Sequence changes in a nanobody designed against an Mrr domain protein

The target was a type IV restriction endonuclease Mrr domain-containing protein from Peronosporaceae, and the sequence used may represent a single domain. The site comprised a stretch of β-structure bearing acidic side chains, a proline-containing loop and part of a helix.

Target sequence: MDDCADLAALLPPRQGSMRTPSSQKRVSTNREKGLAFEEQVVTLMQSLNCELRATQQSQDGGIDHQGSWTLPDLEVEVVTQCKNESKPVGVHYVREFHGVLSFFPPTTVGLFASASGYSLYAQRFFLRMSHPAILCSVDTESGRLTSVLLNDHAQTLLPKLTVGSLFMNQEHALVLTYGDKILG

Starting nanobody (VHH) sequence: EVQLVESGGGLVQPGGSLRLSCAASGFTFSTYVMAWFRQAPGKEREGVSGIHVVIGYGYYADSVKGRFTISSDNAKNTVYLQMNSLRPEDTAVYYCARVLGIYNMDRLEKKVKYWGKGTLVTVSS

All structures and outcomes described here were computational predictions, and none was tested experimentally. Residues were numbered sequentially along each chain, without an antibody numbering scheme.

In the starting model, the binder's CDR2 (His52, Ile55, Tyr57 and Tyr59) covered a largely nonpolar patch formed by target Pro105, Pro106, Thr107 and Leu157. Its CDR3 (Leu100, Tyr103 and Lys111) lay along the strand carrying target Asp73, Leu74, Glu75 and Glu77. Each trial was made from, and compared with, the best design so far, termed the current lead.

Trial 1. Y32F and G101I altered binder residues that only grazed target Asp73 and Glu75, respectively. The pair was predicted to weaken binding. The variant had no reliable placement on the target, so its contacts could not explain the loss. Removal of the tyrosine hydroxyl or crowding by a branched side chain in place of glycine may have contributed.

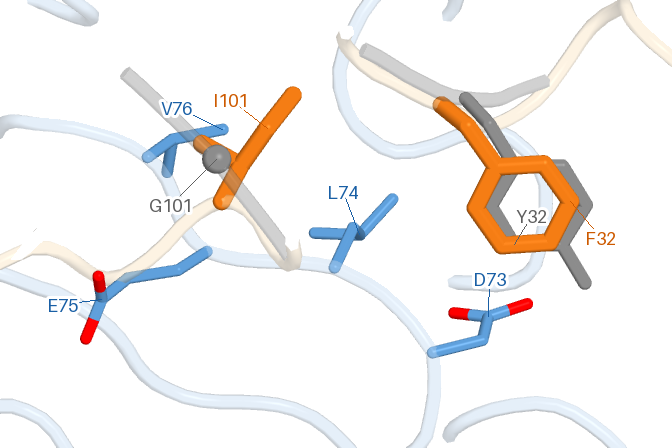
G101I and Y32F near target Asp73 to Val76, with old side chains in gray, new ones in orange and target residues in blue. In every panel, a dashed line is a polar contact in that particular model; only those that persist from model to model count as bonds in the text.

Trial 2. Y32F was combined with Y57W, L100A and Y103R. Binder Tyr57 had rested on target Pro105 and Pro106, Leu100 on Asp73, Leu74 and Glu75, and Tyr103 on Ser68 and Glu77. The variant scored below the current lead, and its binding geometry was uncertain. Alanine would offer much less packing surface than leucine, although its effect was not separated from the others.

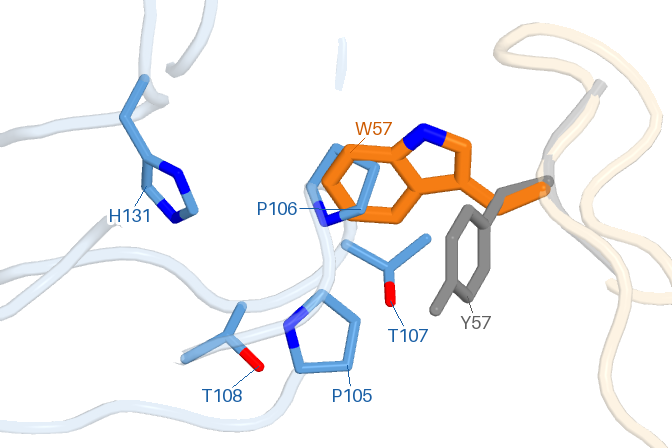
Y57W beside target Pro105, Pro106 and Thr107.

Trial 3. The changes were Y32M, L100H, G101F and K111T. Binder Tyr32 and Gly101 had made marginal contacts, whereas Leu100 lay against the target strand and Lys111 formed a salt bridge with its Glu75. The modelled interaction became weaker, with no dependable pose. Threonine cannot supply the positive charge for that bridge, which was one plausible cost.

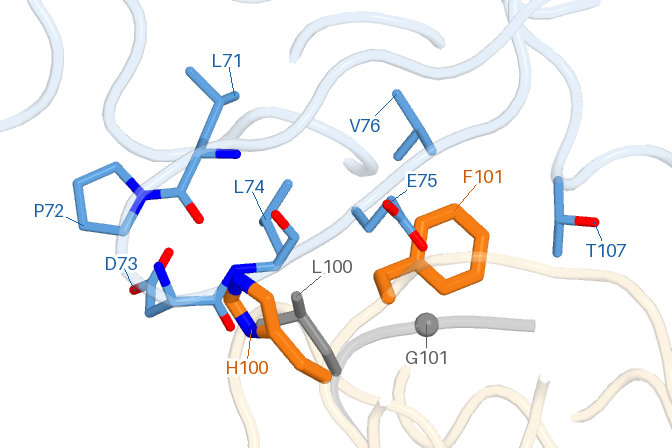
L100H and G101F alongside target Leu71 to Val76.

Trial 4. V54M, Y57F, Y59W and L100P were introduced together. Binder Val54 had brushed target Thr156, both tyrosines had met the proline loop, and Leu100 had shared a backbone hydrogen bond with target Glu75. The calculation disfavored this set and left the complex poorly defined. Proline lacks an amide hydrogen and may have disturbed the backbone pairing, while tryptophan may not have reproduced the hydrogen bond from Tyr59 to target Thr107.

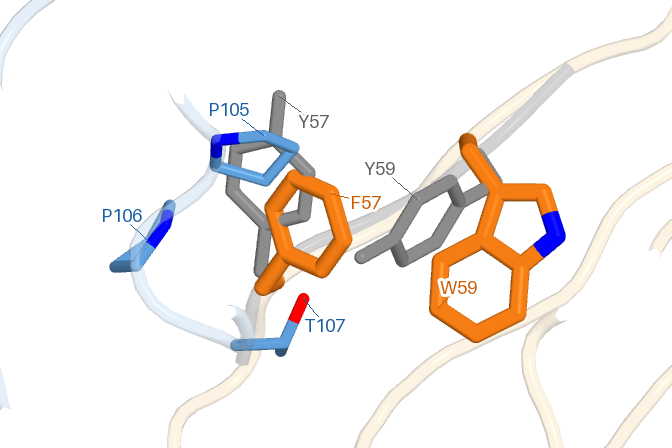
Y57F and Y59W with target Pro105, Pro106 and Thr107.

Trial 5. This trial made Y32S, Y59W, K111E and K113R. On the binder, Tyr59 had contacted target Pro105 and Thr107 and Lys111 had paired with Glu75, while Tyr32 was peripheral and Lys113 had no steady partner. The result was a predicted loss. No new contacts could be assigned, but a glutamate facing target Glu75 would be expected to turn attraction into repulsion.

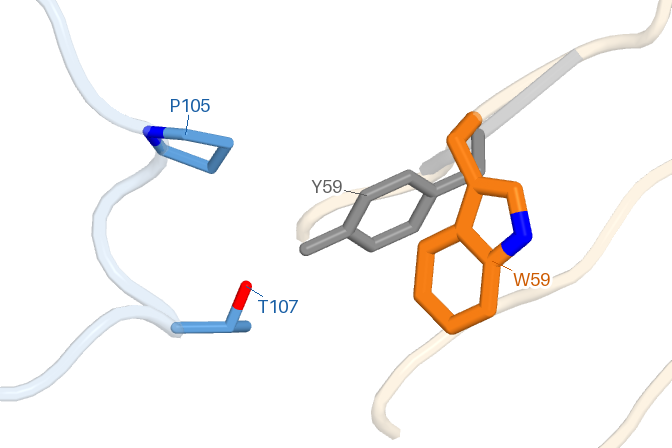
Y59W next to target Pro105 and Thr107.

Trial 6. Y32N, Y57D, L100F and K113D replaced two binder residues with little or no contact, along with Tyr57 on the target's prolines and Leu100 on its strand. Binding was predicted to weaken, and no clear arrangement emerged. Aspartate is a poor substitute for a ring lying on proline, and added negative charge probably did not suit the acidic site.

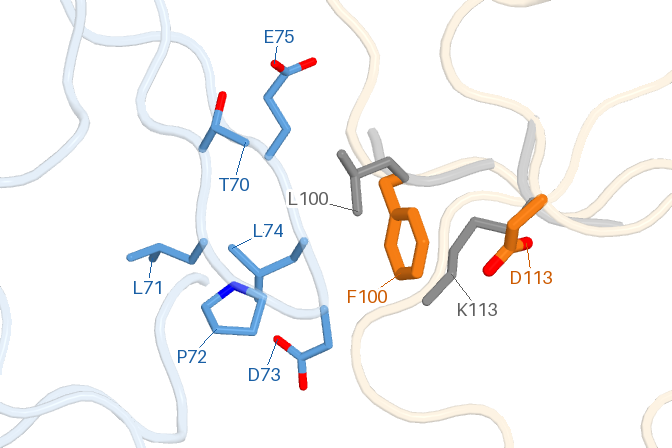
L100F and K113D with target Thr70 to Glu75.

Trial 7. V54I added a methyl group to a binder residue at the edge of target Thr156, and Y103F removed the hydroxyl from the ring lying against target Ser68 and Glu77. This variant scored below the current lead and could not be placed with confidence. A polar group at position 103 may have mattered beside those polar neighbors, but neither change was tested alone.

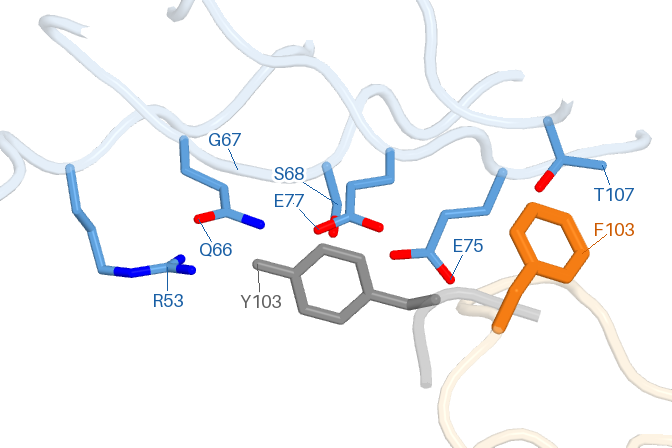
Y103F among target Gln66, Ser68, Glu75 and Glu77.

Trial 8. I55W enlarged a binder residue nestled against target Pro106, Thr107 and Leu157, and L100I moved the branch point of the side chain lying on Asp73 to Glu75. The pair was disfavored by the calculation. Without a trustworthy pose, the cause could only be inferred: tryptophan may have been too large, or isoleucine the wrong shape for the strand.

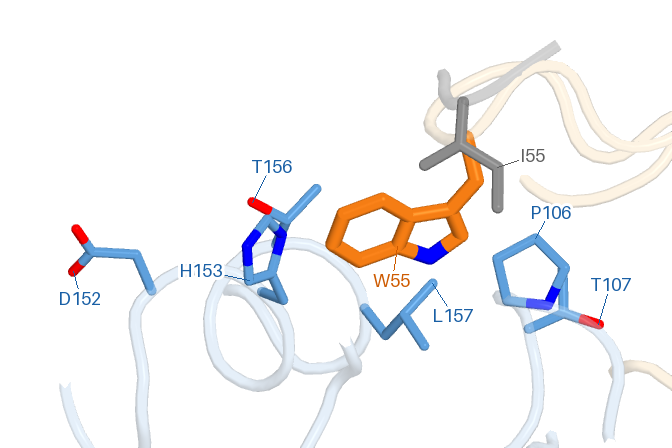
I55W near target Pro106, Thr107, His153 and Leu157.

Trial 9. Y59R, L100S, G101S and Y103P affected the binder's hydrogen bond to target Thr107 and three CDR3 positions along the acidic strand. A predicted loss followed, and the binder's position was unresolved. Removing a leucine and two aromatic rings probably reduced packing, and proline may also have reshaped CDR3.

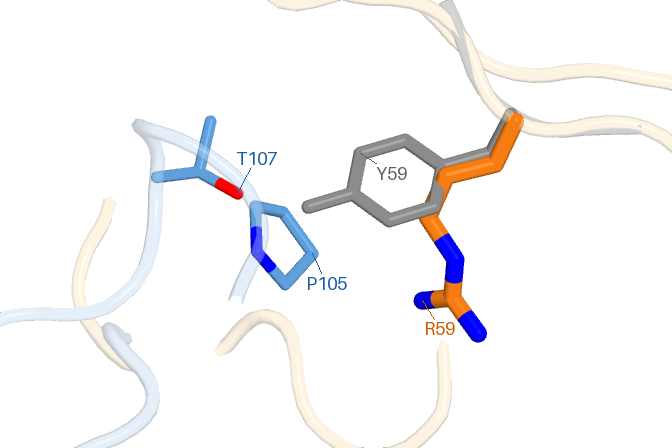
Y59R beside target Pro105 and Thr107.

Trial 10. R98Y replaced a binder arginine in glancing contact with target Asp73, and Y103R replaced the tyrosine on target Ser68 and Glu77. The modelled interaction weakened, so the starting design remained the current lead. No reliable contacts were available to explain this. Placing arginine near target Glu77 might seem complementary, but neither variant containing Arg103 was favored.

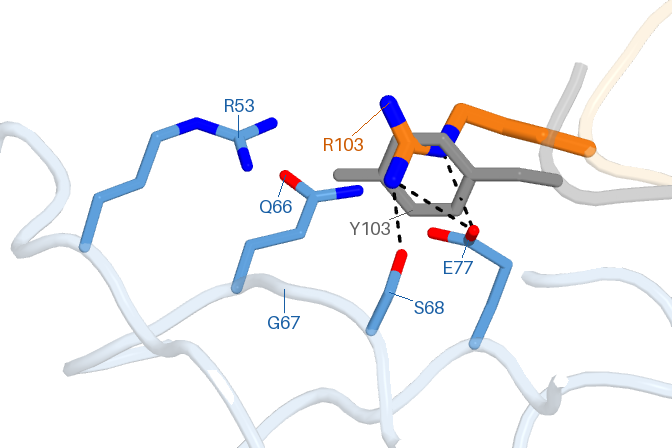
Y103R with target Arg53, Ser68 and Glu77.

Trial 11. Y32R and H52F changed binder Tyr32, which had lightly touched target Asp73, and His52, which had rested on target Thr107 and Leu157. The pair was predicted to strengthen binding greatly, and the variant became the current lead. Arg32 packed against target Asp73 and formed a salt bridge with it, though it also lay near the like charge of target Lys160. Phe52 contacted target Leu74 and Thr107. The pose shifted, bringing binder Val54 onto target Leu157 and Tyr57 onto Thr107, while binder Lys111 lost its packing against Glu75. Phenylalanine plausibly suited the nonpolar surface between strand and loop better than the more polar histidine, but this trial could not divide the gain between the changes.

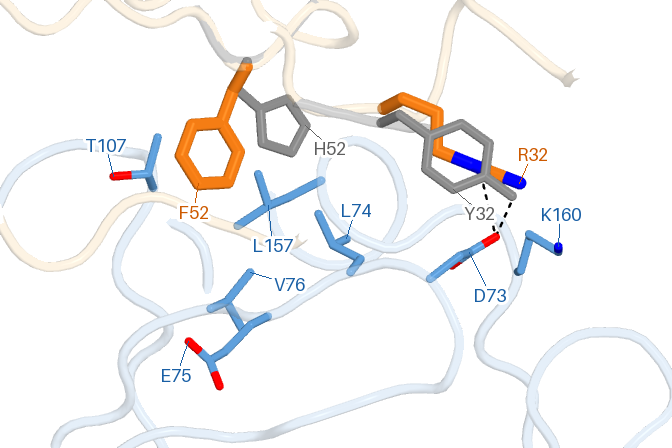
H52F and Y32R with target Asp73, Leu74, Thr107, Leu157 and Lys160.

Trial 12. The changes were R32K, I55P, Y59W and L100I. In the current lead, binder Arg32 paired with target Asp73, Ile55 touched Pro106, Tyr59 hydrogen-bonded to Thr107 and Leu100 lay along the strand. The variant scored far below the lead and had no well-defined pose. Lysine preserved the charge, so altered side-chain shapes or a proline constraint in CDR2 were more likely causes than net charge.

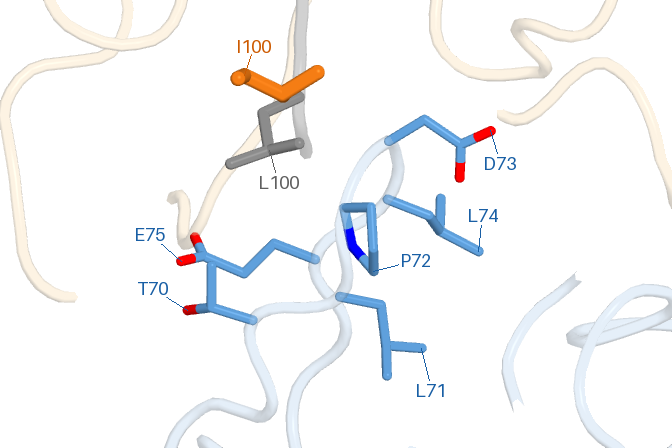
L100I alongside target Thr70 to Glu75.

Trial 13. I55F and M105F placed phenylalanines at binder Ile55, which had contacted target Pro106, and binder Met105, which had no consistent target contact. The calculation strongly disfavored the variant and gave no secure placement. Together with trial 8, this suggested limited room for an aromatic ring at position 55, although an effect of M105F on the shape of CDR3 was also possible.

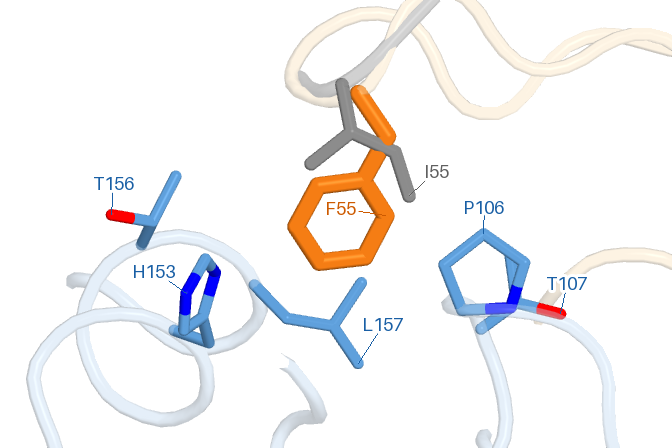
I55F near target Pro106, Thr107, Thr156 and Leu157.

Trial 14. V54I, G58P, Y103Q and R107N were made together. Binder Val54 had lain against target Thr156 and Leu157, and Tyr103 against Glu77, whereas binder Gly58 and Arg107 had no steady target partners. The outcome was a predicted gain, and all four changes were carried forward. Ile54 packed against target Leu157 and Pro159, Gln103 hydrogen-bonded to target Ser68, and binder Ile55 regained contact with Leu157. Pro58 and Asn107 made no stable contacts, though proline may have stiffened CDR2. V54I had also appeared in the disfavored trial 7, so either the altered lead or the accompanying changes presumably made the difference. Glutamine, unlike the phenylalanine used there, kept a polar group at position 103.

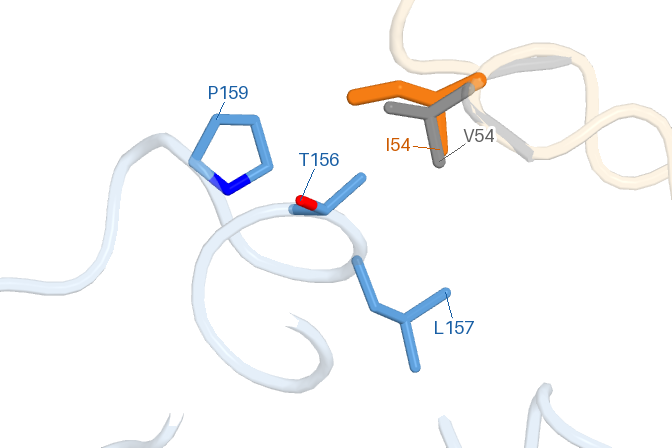
V54I beside target Thr156, Leu157 and Pro159.

Trial 15. I54L, Y57F, L100I and G101Y were combined. Binder Ile54 had touched target Leu157 and Pro159, Tyr57 had covered Pro105 to Thr107, and Leu100 and Gly101 had adjoined Glu75. The modelled interaction became much weaker, and new contacts could not be determined. Three changes were conservative, making the bulk added at Gly101 a natural suspect, but L100I had also featured in two earlier losses.

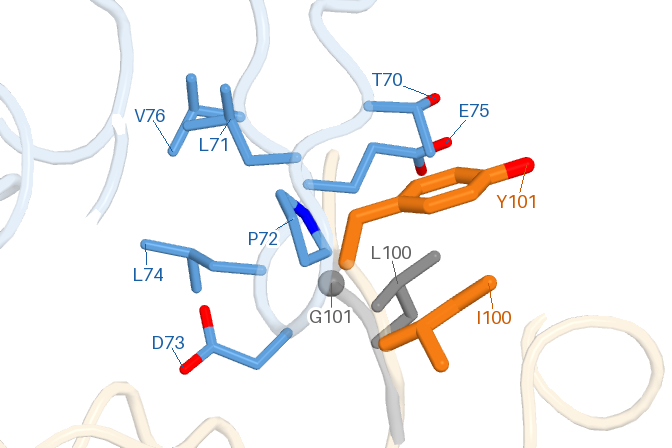
L100I and G101Y with target Thr70 to Val76.

Trial 16. V33L lengthened a binder side chain that just reached target Leu74, and Y57W enlarged the ring lying across target Pro105, Pro106 and Thr107. A large predicted loss resulted, with no convincing pose. Both changes added volume, so either may have overfilled a surface that already fitted closely.

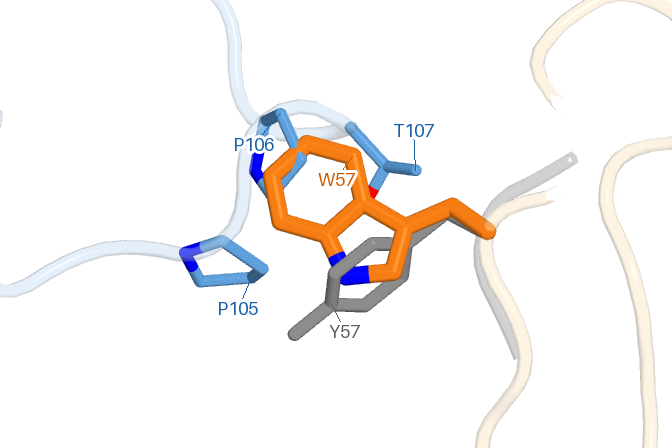
Y57W next to target Pro105, Pro106 and Thr107.

Trial 17. F29I changed a binder residue with no steady target contact, and R32Y restored tyrosine in place of the arginine that bridged to target Asp73 near Lys160. The pair was favored by the calculation, and both changes were kept. Tyr32 packed against Asp73 without a salt bridge, and Ile29 made no lasting contact. Relief of repulsion from Lys160 may have outweighed the lost bridge, or Ile29 may have adjusted CDR1 indirectly. The result also suggested, without isolating it, that H52F was the more durable contribution from trial 11.

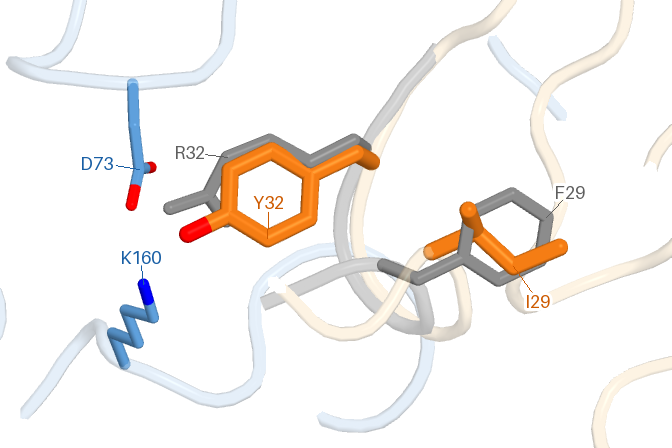
R32Y and F29I with target Asp73 and Lys160.

The design from trial 17 was the best overall. It scored far above the starting design, had a confidently predicted interface, and carried F29I, H52F, V54I, G58P, Y103Q and R107N.

Final sequence: EVQLVESGGGLVQPGGSLRLSCAASGFTISTYVMAWFRQAPGKEREGVSGIFVIIGYPYYADSVKGRFTISSDNAKNTVYLQMNSLRPEDTAVYYCARVLGIQNMDNLEKKVKYWGKGTLVTVSS

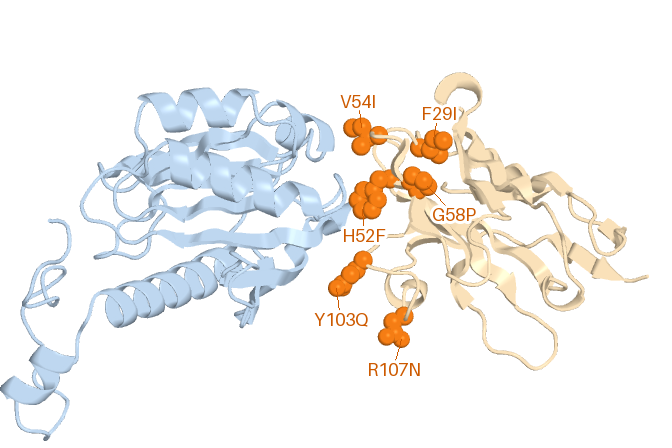
The whole final complex, with the target in pale blue, the binder in pale orange and side chains that differ from the start as orange spheres.

The predictions favored a closely fitted, largely nonpolar CDR2. In the final model, binder Phe52 spanned target Leu74 and Thr107, the aliphatic Ile55 met Pro106 and Leu157, the Tyr57 ring covered Pro105 to Thr107, and Tyr59 hydrogen-bonded to Thr107. Along the acidic strand, they favored binder Leu100, which packed against target Asp73 to Glu75 and paired with the Glu75 backbone, and a positive Lys111 opposite the Glu75 side chain. Neutral residues with polar groups served at either end, with binder Tyr32 on target Asp73 and Gln103, in the final model, on Glu77. The acidic residues thus did not each need a positive partner.

Disfavored variants included those that replaced binder Leu100, Tyr57 or Tyr59, added a side chain at Gly101, put an aromatic ring or proline at position 55, or removed the positive charge at position 111. Because every trial combined changes, these cautions rested on recurring patterns and not on isolated effects. Overall, the predictions favored preserving the strand pairing and the tyrosines on the proline loop, while refining the nonpolar contacts around them with only modest added bulk.